# Sequence variants of a nanobody against a DUF3876 domain-containing protein from Gallionella sp.

Target sequence, DUF3876 domain-containing protein: MVLMSFSSSANAETPMVNKHLVRLLGKWESPQGAVIFNANRTCVYKGKKYICAIADGAIQIKKRKVVIVFPYRFQNGQLIISDRNISTAYTRVSYPH

Starting nanobody, numbered sequentially from its first residue: QVQLVQSGGGLVQAGGSLRLSCAASVRTFIVYLMGWYRQAPGKQRELVADIDRGGSTNYADSGKGRFTISRDNAKNTVYLQMNRLKPEDTAVYYCHALAVSTRVRSAWGQGTQVTVSS

All structures here are computed models, and the effect of each sequence change is inferred from how a structure prediction model rates the interface, not from any measurement.

## 1. S56N/Y59K

Both substitutions fall in CDR2 of the binder. Ser56 hydrogen-bonds to the target's Arg23 through both its backbone and its side chain, while Tyr59 pairs backbone to backbone with the target's Gly77. S56N/Y59K against the target: predicted to have no real effect. In the model, Asn56 keeps only the backbone bond to Arg23, and Lys59 keeps the pairing with Gly77. That pairing does not depend on the side chain, which may be why Lys is tolerated. The parent sequence stays as it was.

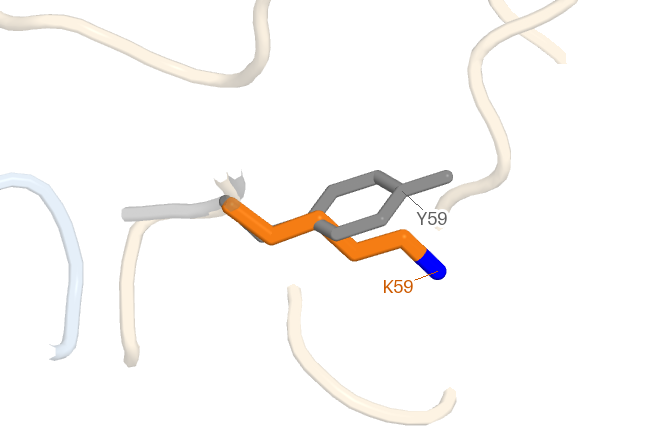
Close-up of Y59K, with the old side chain in gray and the new one in orange; target residues are colored blue, but none is close enough to be drawn. Throughout, dashed lines are the polar contacts of just the one model drawn; some don't hold up in repeat predictions, and the text doesn't count them.

## 2. Y32Q/Y59K

Y59K returns, now with a CDR1 substitution. Tyr32 has no steady contact with the target; Tyr59 pairs with the backbone of Gly77. With Y32Q/Y59K, the hold of the binder on the target is predicted to tighten. Gln32 lightly touches the target's Val17 and Val22, and the binder shifts in the model. Lys59 loses its pairing, as does Asp61 with Asn76, and Val100 leaves Val22, while Leu47 now meets Gly77 and Val104 meets Leu25. These mixed changes do not clearly explain the gain. Both substitutions enter the parent sequence.

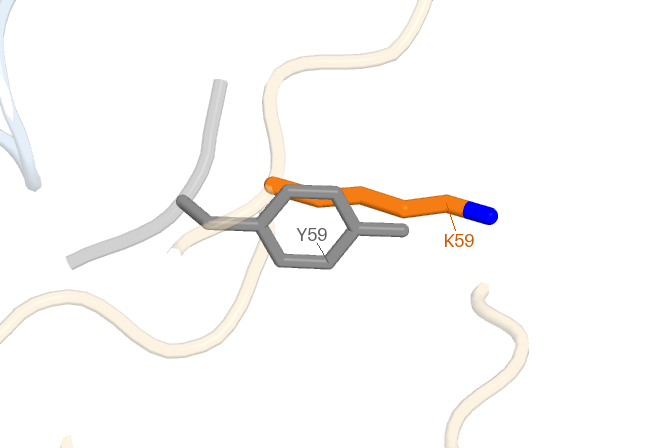
Close-up of Y59K in this variant, with no target residue close enough to be drawn.

## 3. S56N/T102N

S56N is tried again, alongside a CDR3 substitution. In the current parent sequence, Ser56 bonds to Arg23 through its backbone only, and Thr102 has no steady contact. If S56N/T102N is applied to the binder, binding is expected to go up. Asn56 keeps the same backbone bond, Asn102 grazes the target's Met16, and the binder's Leu33 loses its contact with Val22. Nothing in these contacts accounts for the improvement. Both substitutions are carried forward.

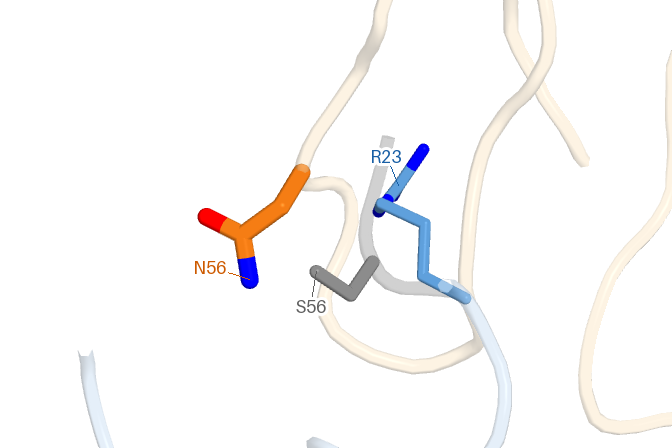
Close-up of S56N beside the target's Arg23.

## 4. Q32Y/S101G

This variant restores the starting Tyr in CDR1 and removes a CDR3 side chain. Gln32 now rests against the target's Val22, and Ser101 lightly touches Met16. Q32Y/S101G against the target: strongly unfavorable, by prediction. Tyr32 has no steady contact, and Gly101 only grazes Asn18. Leu33 and Val100 gain contact with Val22, and Val100 with Leu25, but Leu47 and Asn58 both leave Gly77, and Val104 leaves Leu25. The new nonpolar contacts probably do not make up for those losses. The parent sequence is kept.

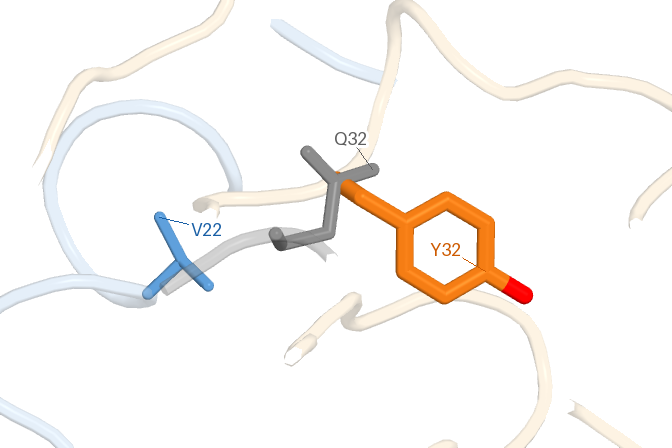
Close-up of Q32Y beside the target's Val22.

## 5. L33M/N58Y/H96D/S106P

The four substitutions span all three CDRs. Leu33 lies against Arg23. Asn58 touches Phe74 and Gly77, and its side chain hydrogen-bonds to the backbone of Gly77. His96 stacks near Tyr95, and Ser106 lightly meets Tyr95 and Pro96. With L33M/N58Y/H96D/S106P, the hold of the binder on the target is predicted to loosen greatly. The model no longer places the binder reliably, so no new contacts can be read. Replacing the aromatic His96 with a small, charged Asp may contribute, but the four changes cannot be separated. The parent sequence is kept.

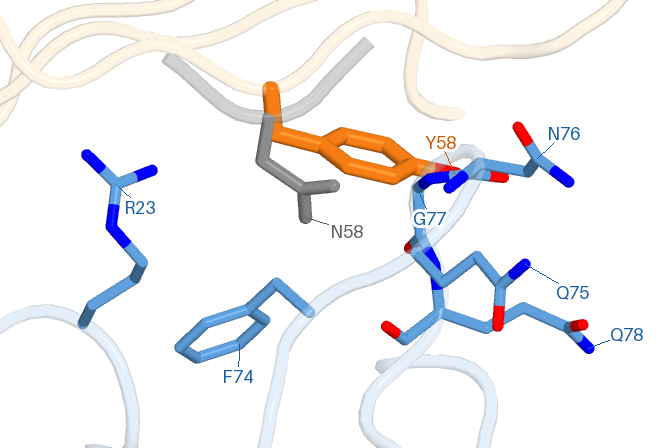
Close-up of N58Y, laid onto the earlier design's pose, near the target's Arg23, Phe74 and Gly77.

## 6. D50Q/K59F

Both positions are in CDR2. Asp50 forms a salt bridge with the target's Arg23, and Lys59 is again paired with the backbone of Gly77. If D50Q/K59F is applied to the binder, binding is expected to go down sharply. The model gives no dependable placement. Gln is neutral and cannot replace the salt bridge, a likely cause, although K59F may also contribute. The parent sequence is kept.

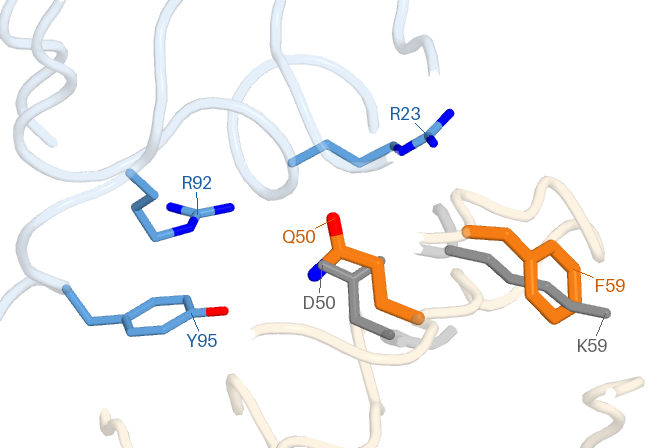
Close-up of K59F and D50Q near the target's Arg23, Arg92 and Tyr95.

## 7. H96Y/N102D

Both substitutions are in CDR3. His96 sits against the target's Tyr95, and Asn102 grazes Met16. H96Y/N102D against the target: favorable, by prediction. The binder shifts, and Tyr96 both hydrogen-bonds to and lies against Arg92. The binder's Tyr37 moves its hydrogen bond from Tyr95 to Arg92, Leu47 pairs with the backbone of Asn76, and Val104 reaches Tyr95. Gln32 loses Val22, and Asp102 has no steady contact. Tyr offers both a ring and a polar hydroxyl, which plausibly suits Arg92. Both substitutions are carried forward.

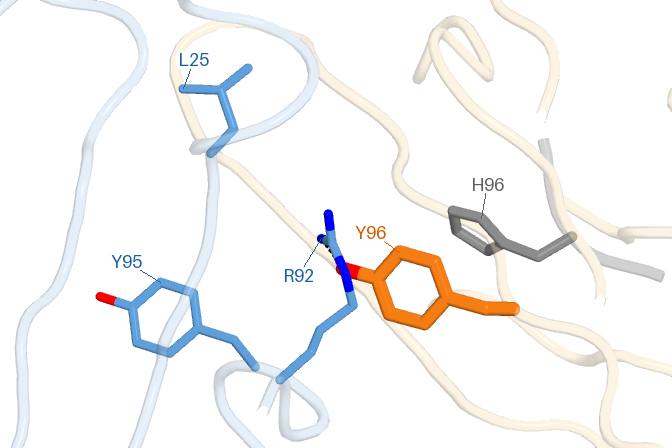
Close-up of H96Y near the target's Leu25, Arg92 and Tyr95.

## 8. D52E/G54D/Y96H/S101G

Two CDR2 and two CDR3 substitutions come together, one of them restoring His96. Asp52 forms a salt bridge with Arg23, Gly54 has no steady contact, Tyr96 engages Arg92, and Ser101 grazes Ala39. With D52E/G54D/Y96H/S101G, the hold of the binder on the target is predicted to tighten. Glu52 keeps the salt bridge and also lies against Arg23, while Asp54 forms a new one with Lys19. The binder shifts again: His96 and Tyr37 return to Tyr95, and Gln32 to Val22. Leu33 loses Arg23, Leu47 its pairing with Asn76, and Gly101 makes no steady contact. The added negative charge facing Lys19 is a plausible source of the gain, though not an isolated one. All four substitutions are carried forward.

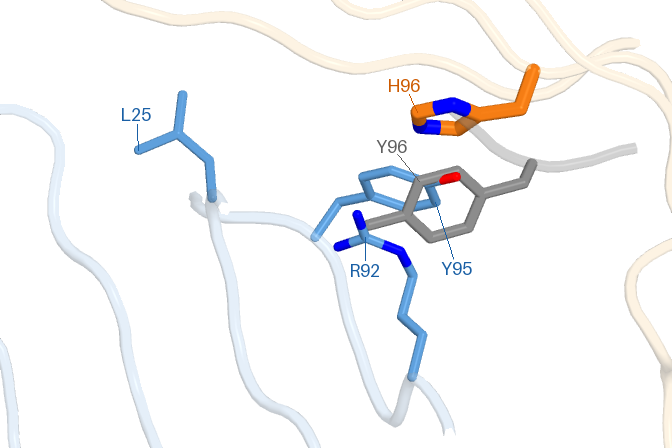
Close-up of Y96H near the target's Leu25, Arg92 and Tyr95.

## 9. E52Y/N58Q

Both substitutions are in CDR2. Glu52 holds Arg23 by contact and salt bridge. Asn58 touches Arg23 and Gly77, and its side chain hydrogen-bonds to the backbone of Gly77. If E52Y/N58Q is applied to the binder, binding is expected to go down. Tyr52 turns to Lys19 and Val22, and Gln58 reaches only Phe74. Lys59 loses its pairing with Gly77, Gln32 leaves Val22, and Leu98 leaves Tyr95; Leu33 regains Arg23, and Asp61 adds hydrogen bonds to Asn76. A neutral Tyr cannot form the salt bridge to Arg23, which probably accounts for part of the loss. The parent sequence is kept.

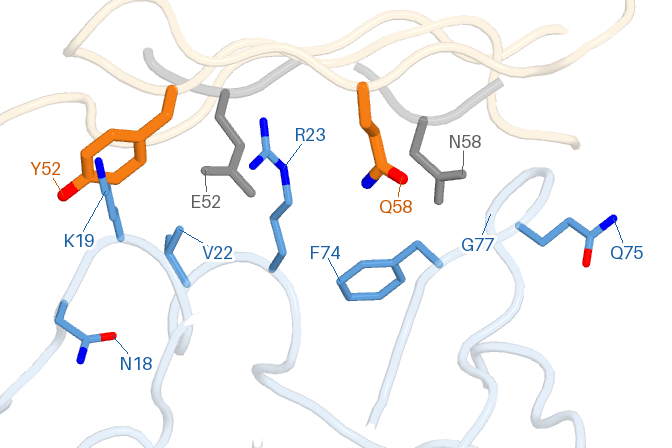
Close-up of N58Q and E52Y near the target's Lys19, Val22, Arg23 and Phe74.

## 10. D54M/K59L

Asp54, in CDR2, forms a salt bridge with the target's Lys19, and Lys59 pairs with the backbone of Gly77. D54M/K59L against the target: strongly unfavorable, by prediction. Met54 has no steady contact, and Leu59 only skims Asn76 and Gly77. Asn56 loses its side-chain hydrogen bond to Arg23, and Asn58 its contact there. Uncharged Met cannot pair with Lys19, a likely part of the cause. The parent sequence is kept.

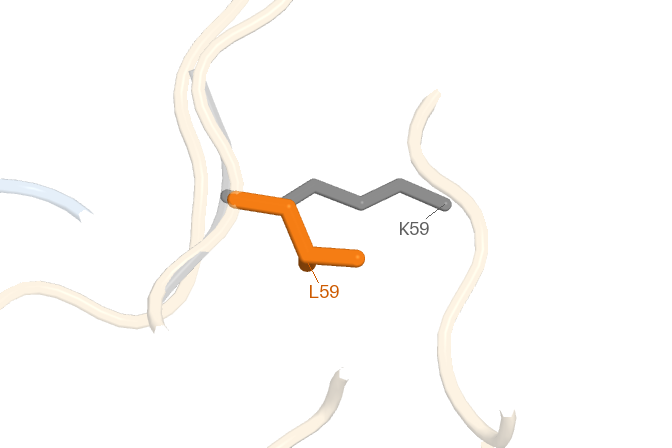
Close-up of K59L, with no target residue close enough to be drawn.

## 11. D50Y/E52W/D54Y/S106V

Three acidic CDR2 residues become aromatic, and one CDR3 position changes. Asp50 and Glu52 form salt bridges with Arg23, Asp54 forms one with Lys19, and Ser106 lightly touches Tyr95 and Pro96. With D50Y/E52W/D54Y/S106V, the hold of the binder on the target is predicted to loosen greatly. The binder's position can no longer be modelled with confidence. Losing three negative charges opposite Arg23 and Lys19 is the likeliest reason. The parent sequence is kept.

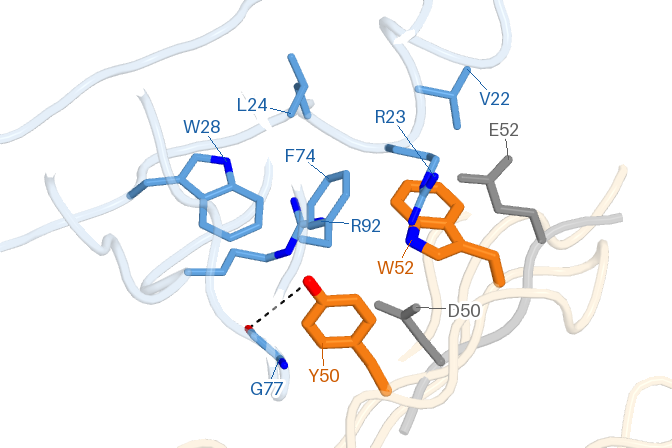
Close-up of E52W and D50Y near the target's Val22, Arg23, Phe74 and Arg92.

## 12. I51Y/T57F/N58V/V100A

Three CDR2 substitutions join one in CDR3. Ile51 and Thr57 lightly touch Arg23, Asn58 holds Arg23 and Gly77, and Val100 sits against the target's Val17. If I51Y/T57F/N58V/V100A is applied to the binder, binding is expected to go down sharply. No trustworthy placement emerges. Val58 cannot make the side-chain hydrogen bond that Asn58 makes to Gly77, which may matter, but no single change can be blamed. The parent sequence is kept.

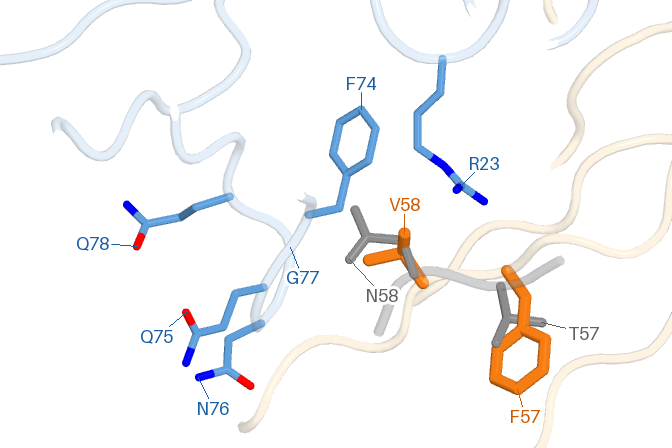
Close-up of N58V and T57F, laid onto the earlier design's pose, near the target's Arg23, Phe74 and Gly77.

## 13. D50L/I51V

These are neighboring CDR2 positions. Asp50 forms a salt bridge with Arg23, and Ile51 touches the same residue lightly. D50L/I51V against the target: strongly unfavorable, by prediction. The modelled placement becomes unreliable. Ile to Val is a mild change, whereas Leu removes the charge facing Arg23, so D50L is the more likely culprit. The parent sequence is kept.

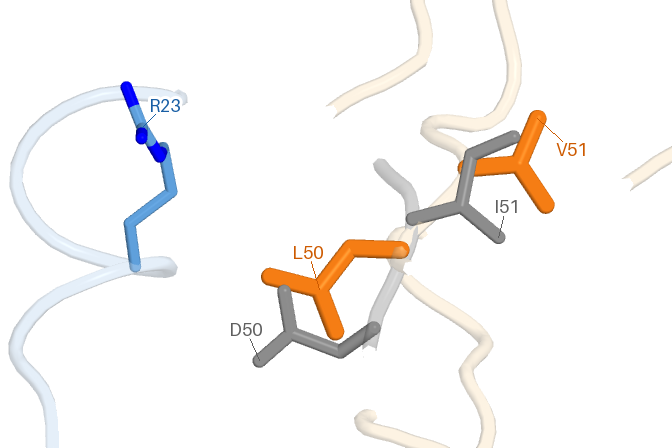
Close-up of D50L and I51V beside the target's Arg23.

## 14. E52Y/T57Q/N58G/V100Y

Glu52 holds Arg23 by salt bridge, Thr57 grazes it, Asn58 bonds to the backbone of Gly77, and Val100 in CDR3 meets Val17. With E52Y/T57Q/N58G/V100Y, the hold of the binder on the target is predicted to loosen greatly. The model finds no reliable arrangement. Tyr52 lacks the charge and Gly58 the side chain behind two of these contacts, so both losses may contribute. The parent sequence is kept.

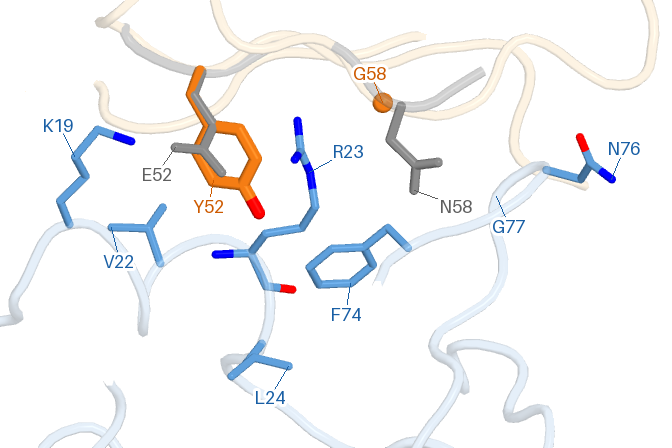
Close-up of N58G and E52Y, laid onto the earlier design's pose, near the target's Lys19, Arg23, Phe74 and Gly77.

## 15. E52D/N58S

Both CDR2 residues become shorter while staying acidic or polar. Glu52 holds Arg23 by contact and salt bridge; Asn58 touches Arg23 and Gly77 and bonds to the latter's backbone. If E52D/N58S is applied to the binder, binding is expected to go down sharply. Asp52 keeps the salt bridge but not the broader contact, and Ser58 only skims Arg23, Phe74 and Gly77. Asn56 loses its side-chain bond to Arg23, while Leu33 gains contact there and Asp61 bonds to Asn76. The shorter side chains probably fill the site less well. The parent sequence is kept.

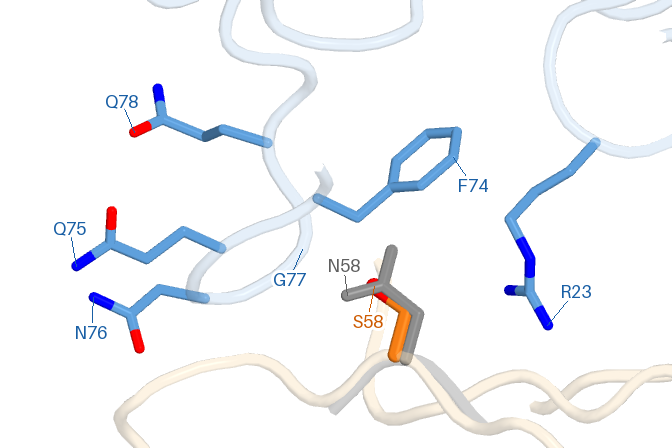
Close-up of N58S near the target's Arg23, Phe74 and Gly77.

## 16. Q32Y/E52D/R53Y/K59Y

Three of these substitutions restore starting residues. Gln32 rests on Val22, Glu52 holds Arg23, Arg53 has no steady contact, and Lys59 pairs with the backbone of Gly77. Q32Y/E52D/R53Y/K59Y against the target: strongly unfavorable, by prediction. Tyr32 and Tyr53 have no steady contact, Asp52 keeps only its salt bridge, and Tyr59 keeps the backbone pairing. The binder shifts: Leu33 gains Val22 and Arg23, and Leu98 gains Val22, but Leu47 leaves Gly77, and Asn56 and Asn58 loosen from Arg23. Weaker engagement of Arg23 by CDR2 is a plausible reason. The parent sequence is kept.

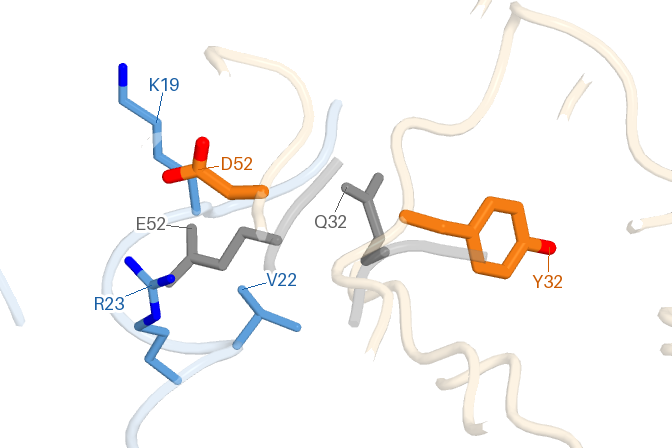
Close-up of E52D and Q32Y near the target's Lys19, Val22 and Arg23.

## 17. E52W/N58F

Glu52 holds Arg23 by contact and salt bridge, and Asn58 bonds to the backbone of Gly77. With E52W/N58F, the hold of the binder on the target is predicted to loosen greatly. The model cannot settle on a placement. Two large aromatic side chains replace an acid and an amide, removing the charge and the polar group that make these contacts, which probably explains the drop. The parent sequence is kept.

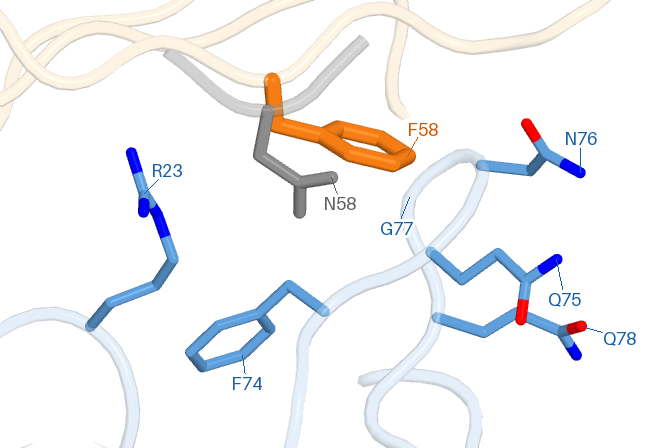
Close-up of N58F, laid onto the earlier design's pose, near the target's Arg23, Phe74 and Gly77.

## The best design

The best design is the variant from section 8, predicted to be far better than the starting nanobody. It differs from it by Y32Q, D52E, G54D, S56N, Y59K, S101G and T102D; His96 is back to its starting identity.

Final nanobody sequence: QVQLVQSGGGLVQAGGSLRLSCAASVRTFIVQLMGWYRQAPGKQRELVADIERDGNTNKADSGKGRFTISRDNAKNTVYLQMNRLKPEDTAVYYCHALAVGDRVRSAWGQGTQVTVSS

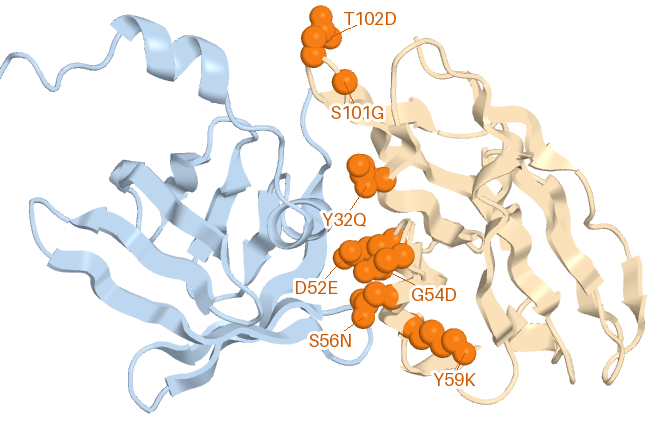
The whole final complex, with the target in pale blue, the binder in pale orange, and the side chains that differ from the start as orange spheres.

## What this target wants from a binder

The predictions favor a CDR2 that is acidic where it faces the target's Arg23 and Lys19. Position 50 should stay Asp: Gln, Tyr and Leu all come with sharp predicted losses, most tellingly Leu, whose only companion is a mild change. Position 52 favors Glu; Tyr, Trp and even the shorter Asp do worse in its place, though always alongside other changes. Position 54 favors Asp facing Lys19, with Met and Tyr both appearing in much weaker variants.

Position 58 favors Asn, small and able to hydrogen-bond to the backbone of Gly77. Tyr, Gln, Val, Gly, Ser and Phe all accompany predicted losses, again never alone. Gln at position 32 looks better than Tyr, which accompanies a large loss both times it is restored. Position 59 works mainly through its backbone, and its best side chain remains unsettled, although Phe and Leu appear only in poor variants.

In CDR3, position 96 favors an aromatic side chain near Tyr95 and Arg92: His and Tyr both occur in improved designs, Asp only in a failed one. Val100 is best left alone, since Ala and Tyr there appear only in failed combinations. Leu98, along with framework residues Tyr37, Leu47 and Trp108, also lines the modelled interface but is never varied.

What to avoid, on these predictions, is trading the CDR2 acids or Asn58 for nonpolar or bulky aromatic side chains.